The binder covers a patch of strands, short helices and loops on a Rhodobacterales PhnB protein, annotated as a putative DNA-binding, 3-demethylubiquinone-9 3-methyltransferase domain protein. This surface mixes aromatic rings and methionines with charged side chains.

The target sequence: MSIHPYIHFQDGRCREAMAFYAEVLGGTDLMLSRYAELPESPEAWKGSDRIMHARMRVGDGMLMGADDAPGAAGEPQQSVSIMHAPRDAEAGRRIFDRLSEEGSIVVPYGPTSWSPGFGMLRDRFGTHWMLSTTPAAEPPAAEPSSDSVEEAEAHPT

The starting binder, a nanobody: QVQLQESGGGLVQPGGSLRLSCAASGRINSDYAASWFRQAPGKEREFVAVAIGGGIRTFYADSVQGRFTVSRDDAKNTVYLQMNSLKPEDTAVYYCAIFRLIRNGIGPGYWGQGTQVTVSA

Predicted starting complex, target first:
Amino acid sequence: MSIHPYIHFQDGRCREAMAFYAEVLGGTDLMLSRYAELPESPEAWKGSDRIMHARMRVGDGMLMGADDAPGAAGEPQQSVSIMHAPRDAEAGRRIFDRLSEEGSIVVPYGPTSWSPGFGMLRDRFGTHWMLSTTPAAEPPAAEPSSDSVEEAEAHPT
Amino acid sequence: QVQLQESGGGLVQPGGSLRLSCAASGRINSDYAASWFRQAPGKEREFVAVAIGGGIRTFYADSVQGRFTVSRDDAKNTVYLQMNSLKPEDTAVYYCAIFRLIRNGIGPGYWGQGTQVTVSA
Repeated sequence: MSIHPYIHFQDGRCREAMAFYAEVLGGTDLMLSRYAELPESPEAWKGSDRIMHARMRVGDGMLMGADDAPGAAGEPQQSVSIMHAPRDAEAGRRIFDRLSEEGSIVVPYGPTSWSPGFGMLRDRFGTHWMLSTTPAAEPPAAEPSSDSVEEAEAHPT
Repeated sequence: QVQLQESGGGLVQPGGSLRLSCAASGRINSDYAASWFRQAPGKEREFVAVAIGGGIRTFYADSVQGRFTVSRDDAKNTVYLQMNSLKPEDTAVYYCAIFRLIRNGIGPGYWGQGTQVTVSA
């Protein structure tokens, strides 16, 4: 049994976002189909670059997405995060930094009492991410002394 | 090679209902878009409905929105069109078509031969 994210992008950004996620997360088998490619589709769909359906593999999971049909508008996602578990804290830092480019940081990436690498962000496409490296049974022993990183509360409820 | 066979067409009075079926000879899964089109006499074939992602997302022409429902049963390799509140202007030959979603686009489509729907008092 599995659950897979299906992201509804705003402003026609599905292709750009999915290609970015494939690069950053190491996704494979990216498949993209435009509304305009459906033969004999509605006239309003012709000439549009909007993505009717996209999917790719990320590790053992699947990430999917789409744009709204041409001429339609949807609503941004709210109150949900996609959690990604990088293989280690350094990989997580690289992924976090890339995803946060032109986005906003909610919880700065860093070690916590339960994870050697945790952070939360909203990327430039409006997708909410939570990165948490596992296992967190034994957190990093120490951090560099001069860093002013505040321990962020990492247990949203 | 996938072959499609529509059934369920016929003559029906205005306000009536029909259910079209489209049996596919090959496996259908979430990598296929399943569509219905129709062609009235003297008119170009027009889009009616599509179901993608195994039926997760569906879209309809404005003229049928709220009256028609496309669905699919991938375990049975069958696509359905439930047509309610039929009007004379729904009279047409209805075609089932499937399109495989491929790495960077949509592959060639497979089309049925069509089934006649006539809505007449």

Numbering runs sequentially along each chain, not by an antibody scheme. Every statement about binding comes from a predicted interface, so structures and outcomes alike are computed, not measured. Each mutant is compared with the baseline, the best design so far.

## F59W and G105R

The binder's F59, in CDR2, rests against the target's Y35, W45 and A69, while the backbone of G105, in CDR3, hydrogen-bonds to the target's S33. Judge the F59W, G105R mutant: does predicted binding drop?

Yes, steeply, and no reliable pose emerges. Both substitutions add bulk where room may be scarce, but either could be responsible.

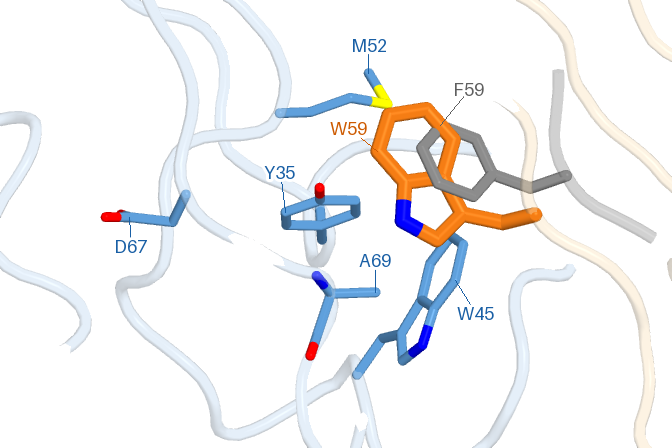
F59W near the target's Y35, W45 and A69, with the old side chain gray, the new one orange and target residues blue. Here and below, any dashes link polar atoms that lie close in one sampled model; some don't hold up in repeat predictions, and the text doesn't count them.

## F99L and I106Y

In CDR3, F99 lies against the target's L38 and P39, and I106 against its E37 and L38. Is predicted binding weaker or stronger with F99L and I106Y?

Neither. L99 keeps only P39, Y106 turns to the target's S33 and M52, and the framework's F47 picks up the target's L38 and W45. Gains and losses may cancel.

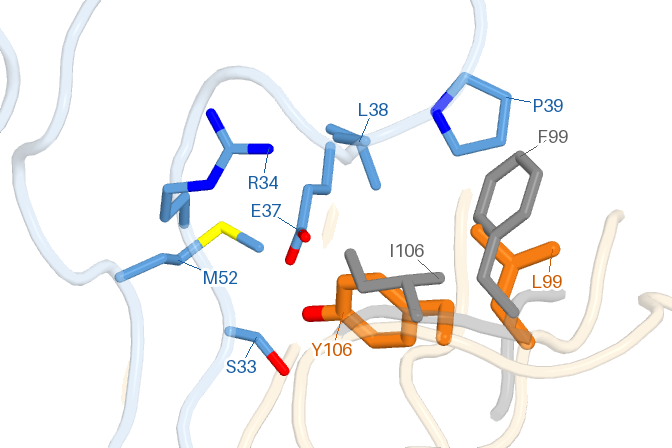
I106Y and F99L beside the target's S33, L38, P39 and M52.

## D31E and R57P

D31, in CDR1, forms a salt bridge with the target's R55. R57, in CDR2, lies against the target's Y6, H8 and A66 and hydrogen-bonds to its Y35 and the backbone of M52 and D67. What do D31E and R57P do to the modelled strength of the complex?

They weaken it, leaving the pose uncertain. Proline cannot donate arginine's hydrogen bonds, though the longer acid at 31 may also contribute.

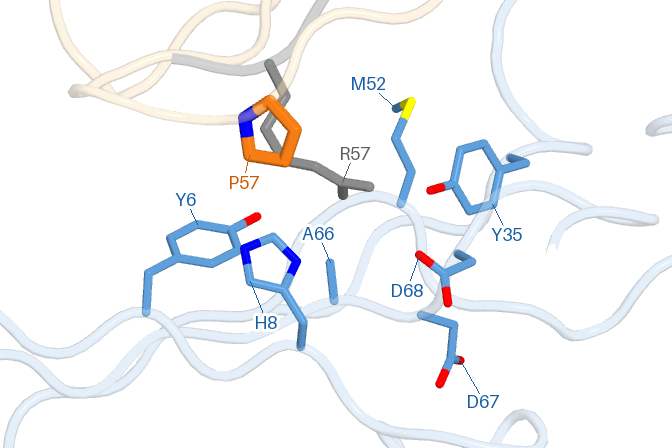
R57P near the target's Y6, H8 and Y35.

## R57P and R103F

R57P again removes that well-connected arginine, while R103F replaces a CDR3 residue that only grazes the target's D29 through L32. Does this mutant lose predicted affinity?

Yes, and its placement is unclear. Sharing R57P with the previous mutant casts suspicion on the proline without isolating it.

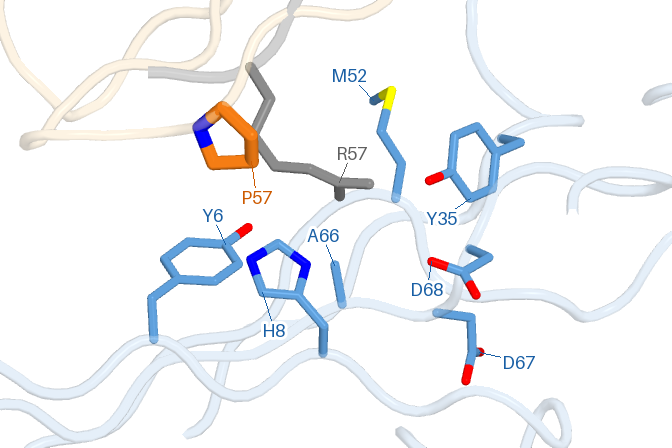
R57P beside the target's Y35, M52 and D67.

## L101D, R103W and N104V

In CDR3, L101 touches the target's H53, R103 skims its D29 through L32, and N104 brushes its L32 and E37. Can you tell how predicted binding shifts, if at all, with L101D, R103W and N104V?

It shifts downward, with no trustworthy pose. Putting a charge in leucine's place could be costly, but the three effects cannot be separated.

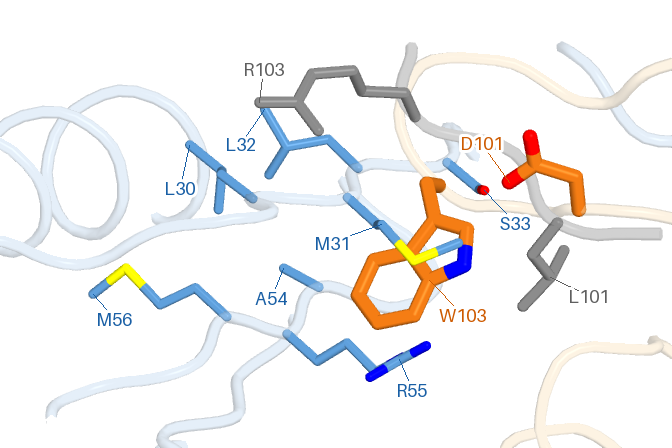
R103W and L101D, laid onto the earlier design's pose, near the target's M31, L32 and S33.

## R57W

R57W alone swaps the arginine bonded to the target's Y35 and backbone for a broad ring. Does computed binding drop?

Yes, sharply, and the binder finds no dependable position. The site probably needs arginine's reach and hydrogen-bond donors, which a rigid ring cannot reproduce.

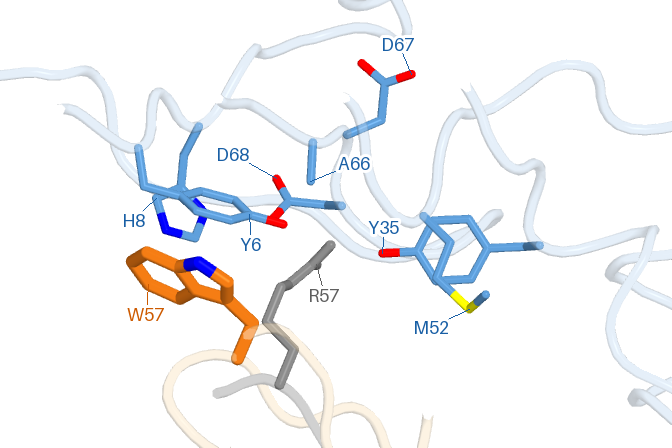
R57W among the target's Y6, H8, Y35 and A66.

## D31Y, G105A and I106T

The binder's D31 pairs with the target's R55, G105 bonds to its S33, and I106 meets its E37 and L38. With D31Y, G105A and I106T, is the complex predicted to be weaker or stronger?

Weaker, and its geometry is unresolved. Tyrosine cannot keep the salt bridge, and alanine may restrict a turn that glycine allows, but neither explanation is tested alone.

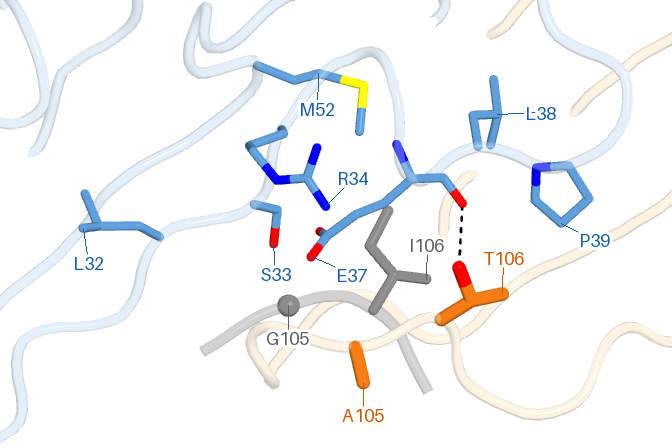
I106T and G105A near the target's S33, E37 and L38.

## R57Y and R103H

R57Y replaces the arginine nestled against the target's Y6 and H8, and R103H the one loosely bordering its L30 and M31. What happens to the complex's predicted strength?

It falls heavily, and no convincing pose remains. As with tryptophan, a ring at 57 is the likely trouble.

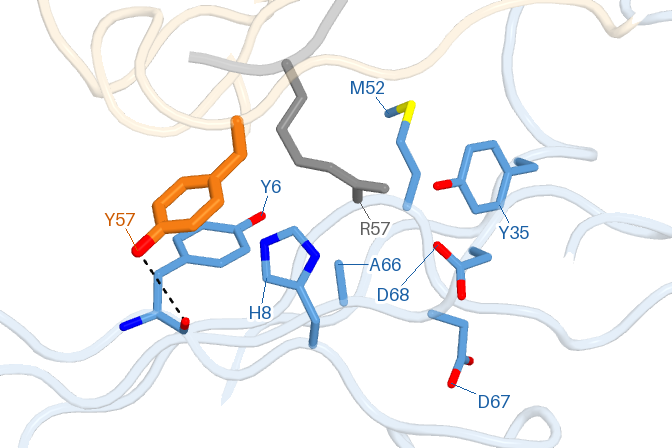
R57Y beside the target's Y6, H8 and Y35.

## I52T, R103H and I106L

The binder's I52, in CDR2, contacts the target's M52 and H53. R103 hardly meets the target, and I106 sits on its E37 and L38. Do I52T, R103H and I106L cost predicted affinity?

No, it is roughly preserved. T52 keeps only H53, H103 hydrogen-bonds to the target's L30 backbone, and L106 adds the target's S33. Histidine's acceptability here further implicates R57Y in the previous result.

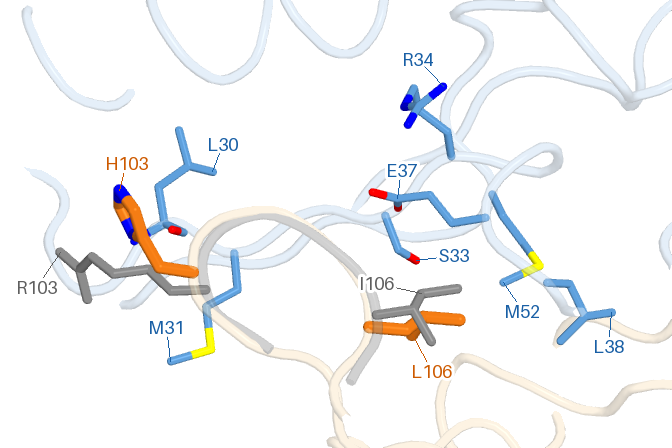
I106L and R103H near the target's L30, S33, E37 and L38.

## R103N

R103N shortens the arginine hovering by the target's D29 through L32. How does modelled binding shift, if at all?

It shifts upward, and this mutant becomes the baseline. N103 settles against the target's M31 and hydrogen-bonds to its L32 backbone. The binder's I102, N104 and G105 gain backbone hydrogen bonds to the target's S33, L32 and E37, respectively. A compact polar side chain apparently lets the loop sit closer.

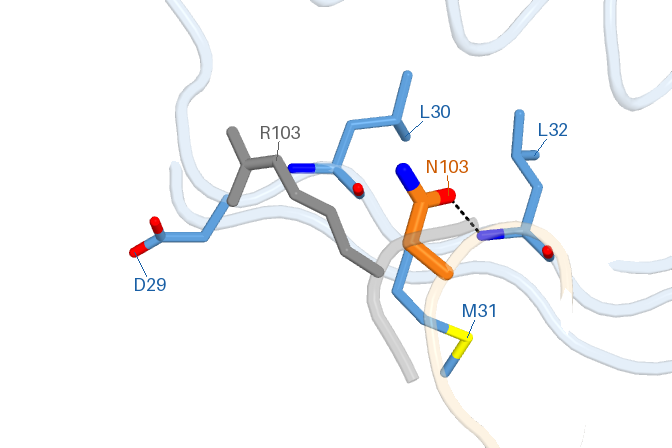
R103N beside the target's L30, M31 and L32.

## N103V

N103V puts a branched hydrocarbon in place of the asparagine holding the target's M31 and L32. Judge this mutant: does predicted binding drop?

Yes, greatly. V103 only skims the target's L30 and M31, and the neighbors' newly gained backbone bonds disappear. Small size is evidently insufficient, and asparagine's hydrogen bond probably anchors the loop.

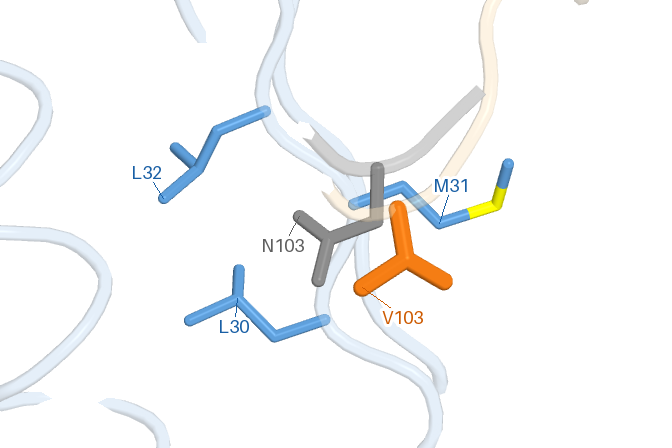
N103V near the target's L30, M31 and L32.

## L101S

In this baseline, the binder's L101 nestles among the target's M31, S33, M52 and H53. Should L101S make predicted binding weaker or stronger?

Weaker. Serine hydrogen-bonds to the target's S33, but leucine's packing goes, as does N103's hold on the target's M31 and L32. Nonpolar bulk here seems to support the loop better than a polar group.

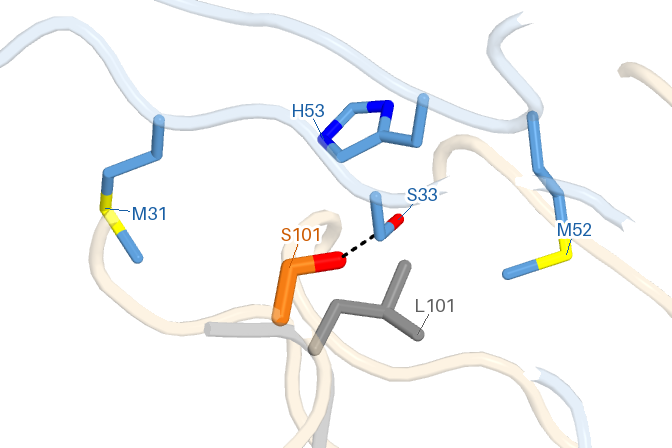
L101S among the target's M31, S33, M52 and H53.

## R57S and I106M

The binder's R57 still bonds to the target's Y35 and backbone, while I106 now touches only its E37. What do R57S and I106M do to the computed strength of the complex?

They weaken it. M106 reaches the target's L38 as well, but S57 barely reaches its H8. The lost arginine network probably outweighs the added packing.

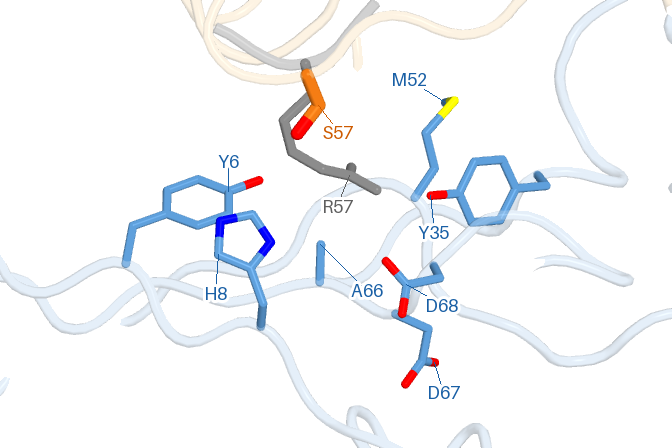
R57S near the target's Y6, H8 and Y35.

## D31E and R57A

D31E lengthens the acid paired with the target's R55, and R57A truncates the arginine beside its Y6, H8 and Y35. Does this mutant lose predicted affinity?

Yes, a great deal. E31 loses the salt bridge despite keeping its charge, and A57 just brushes the target's Y6. Both sites seem sensitive to length, though their shares of the loss are unknown.

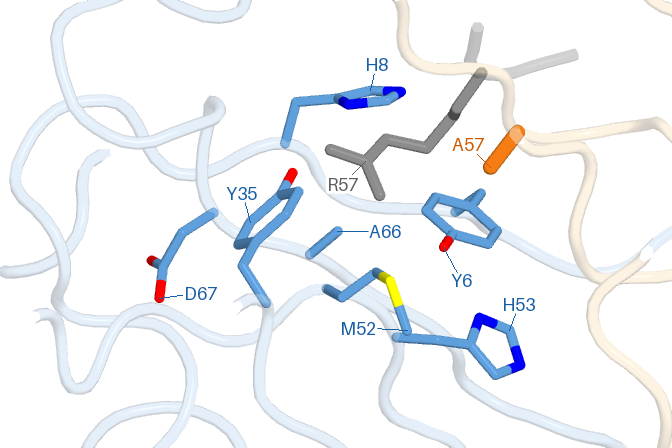
R57A beside the target's Y6, H8 and Y35.

## G53A and I106V

The binder's G53, in CDR2, scarcely touches the target's H53, and I106 leans on its E37. Which way, if any, do G53A and I106V move predicted binding?

Upward, and both carry into the new baseline. A53 meets the target's Y6, while the smaller V106 retains E37. Alanine's methyl may fill a gap, but neither substitution is tested separately.

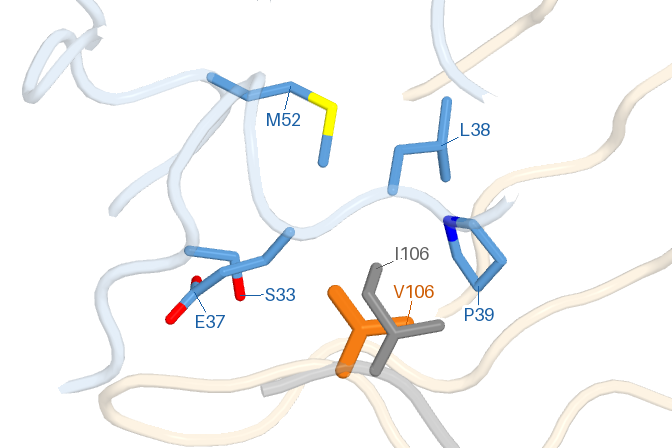
I106V near the target's S33, E37 and L38.

## Y32D, N104D and P108G

The binder's N104 hydrogen-bonds to the target's R15 and, backbone to backbone, its L32. The binder's Y32 (CDR1) and P108 (CDR3) make no lasting contact. With Y32D, N104D and P108G, does predicted binding drop?

No, it climbs, and all three join the baseline. D104 keeps the backbone bond and forms salt bridges with the target's R15 and R34, plausibly outweighing repulsion from its nearby E37. D32 and G108 remain out of steady contact, though they could help indirectly.

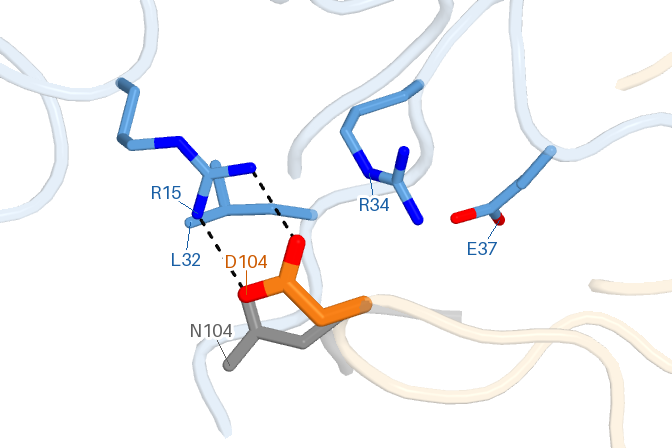
N104D among the target's R15, L32, R34 and E37.

## F59A

The binder's F59 now lies against the target's Y35, W45 and M52. Is modelled binding weaker or stronger with F59A?

Weaker. Alanine retains only W45, while R57 loses its bond to the target's M52 backbone and D104 its bridge to the target's R34. The ring likely fills this hollow and steadies the wider interface.

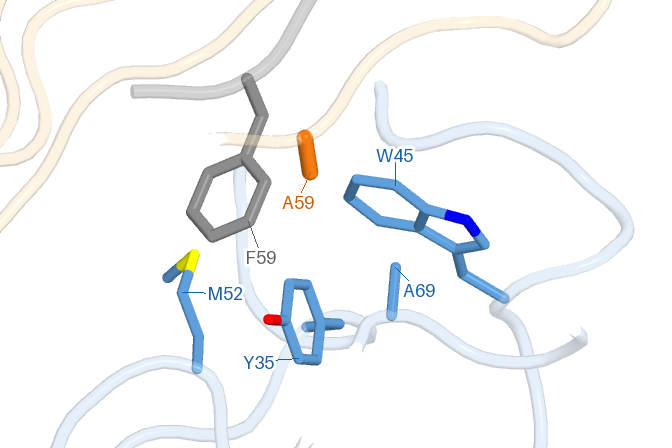
F59A beside the target's Y35, W45 and M52.

## F99L

The binder's F99 now touches only the target's P39. What does F99L alone do to the complex's predicted strength?

It weakens it greatly. L99 still touches P39, so local contacts do not explain the loss, although R57 lets go of the target's A66 and other distant contacts shift. The earlier tolerance of F99L, alongside I106Y in a different baseline, does not transfer.

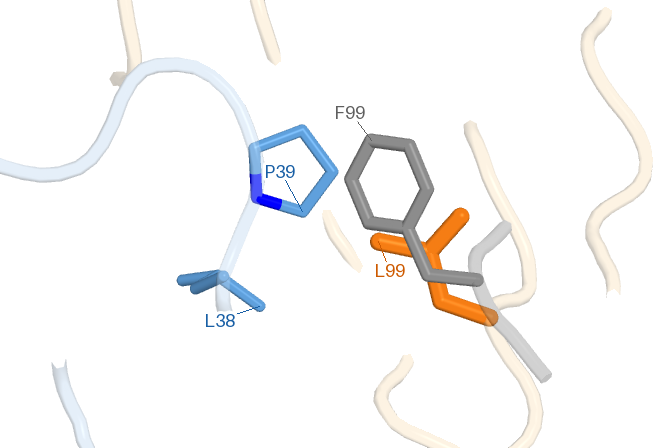
F99L near the target's L38 and P39.

## What the target wants

The best design carries Y32D, G53A, R103N, N104D, I106V and P108G. It has a confidently modelled interface and is predicted to bind far better than the start.

Its sequence: QVQLQESGGGLVQPGGSLRLSCAASGRINSDDAASWFRQAPGKEREFVAVAIAGGIRTFYADSVQGRFTVSRDDAKNTVYLQMNSLKPEDTAVYYCAIFRLINDGVGGGYWGQGTQVTVSA

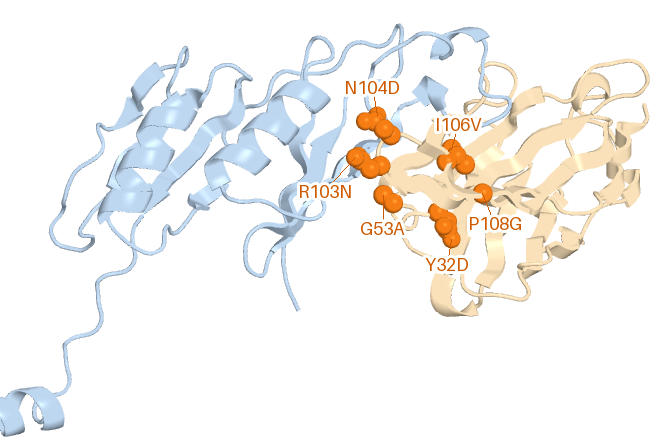
The whole final complex, with the target pale blue, the binder pale orange and side chains that differ from the start as orange spheres.

In CDR2, the predictions favor arginine at 57, hydrogen-bonding to the target's H8, Y35 and M52 backbone, and phenylalanine at 59 against its Y35, W45 and M52. Alanine at 53 also fits.

In CDR3, they favor phenylalanine at 99 over the target's P39, leucine at 101, and asparagine at 103 bonded to the target's L32 backbone. Aspartate at 104, facing the target's R15 and R34, looks helpful, although it arrives with other substitutions. Position 106 appears to accept several hydrophobic side chains.

The best design also keeps the binder's D31 and R45 paired with the target's R55 and E40, respectively, and its G105 backbone bonded to the target's E37. The predictions discourage replacing R57, shrinking F59 or F99, making 101 polar and putting valine at 103. Changes at 31 and 105 are also suspect, though they are tested only in combinations.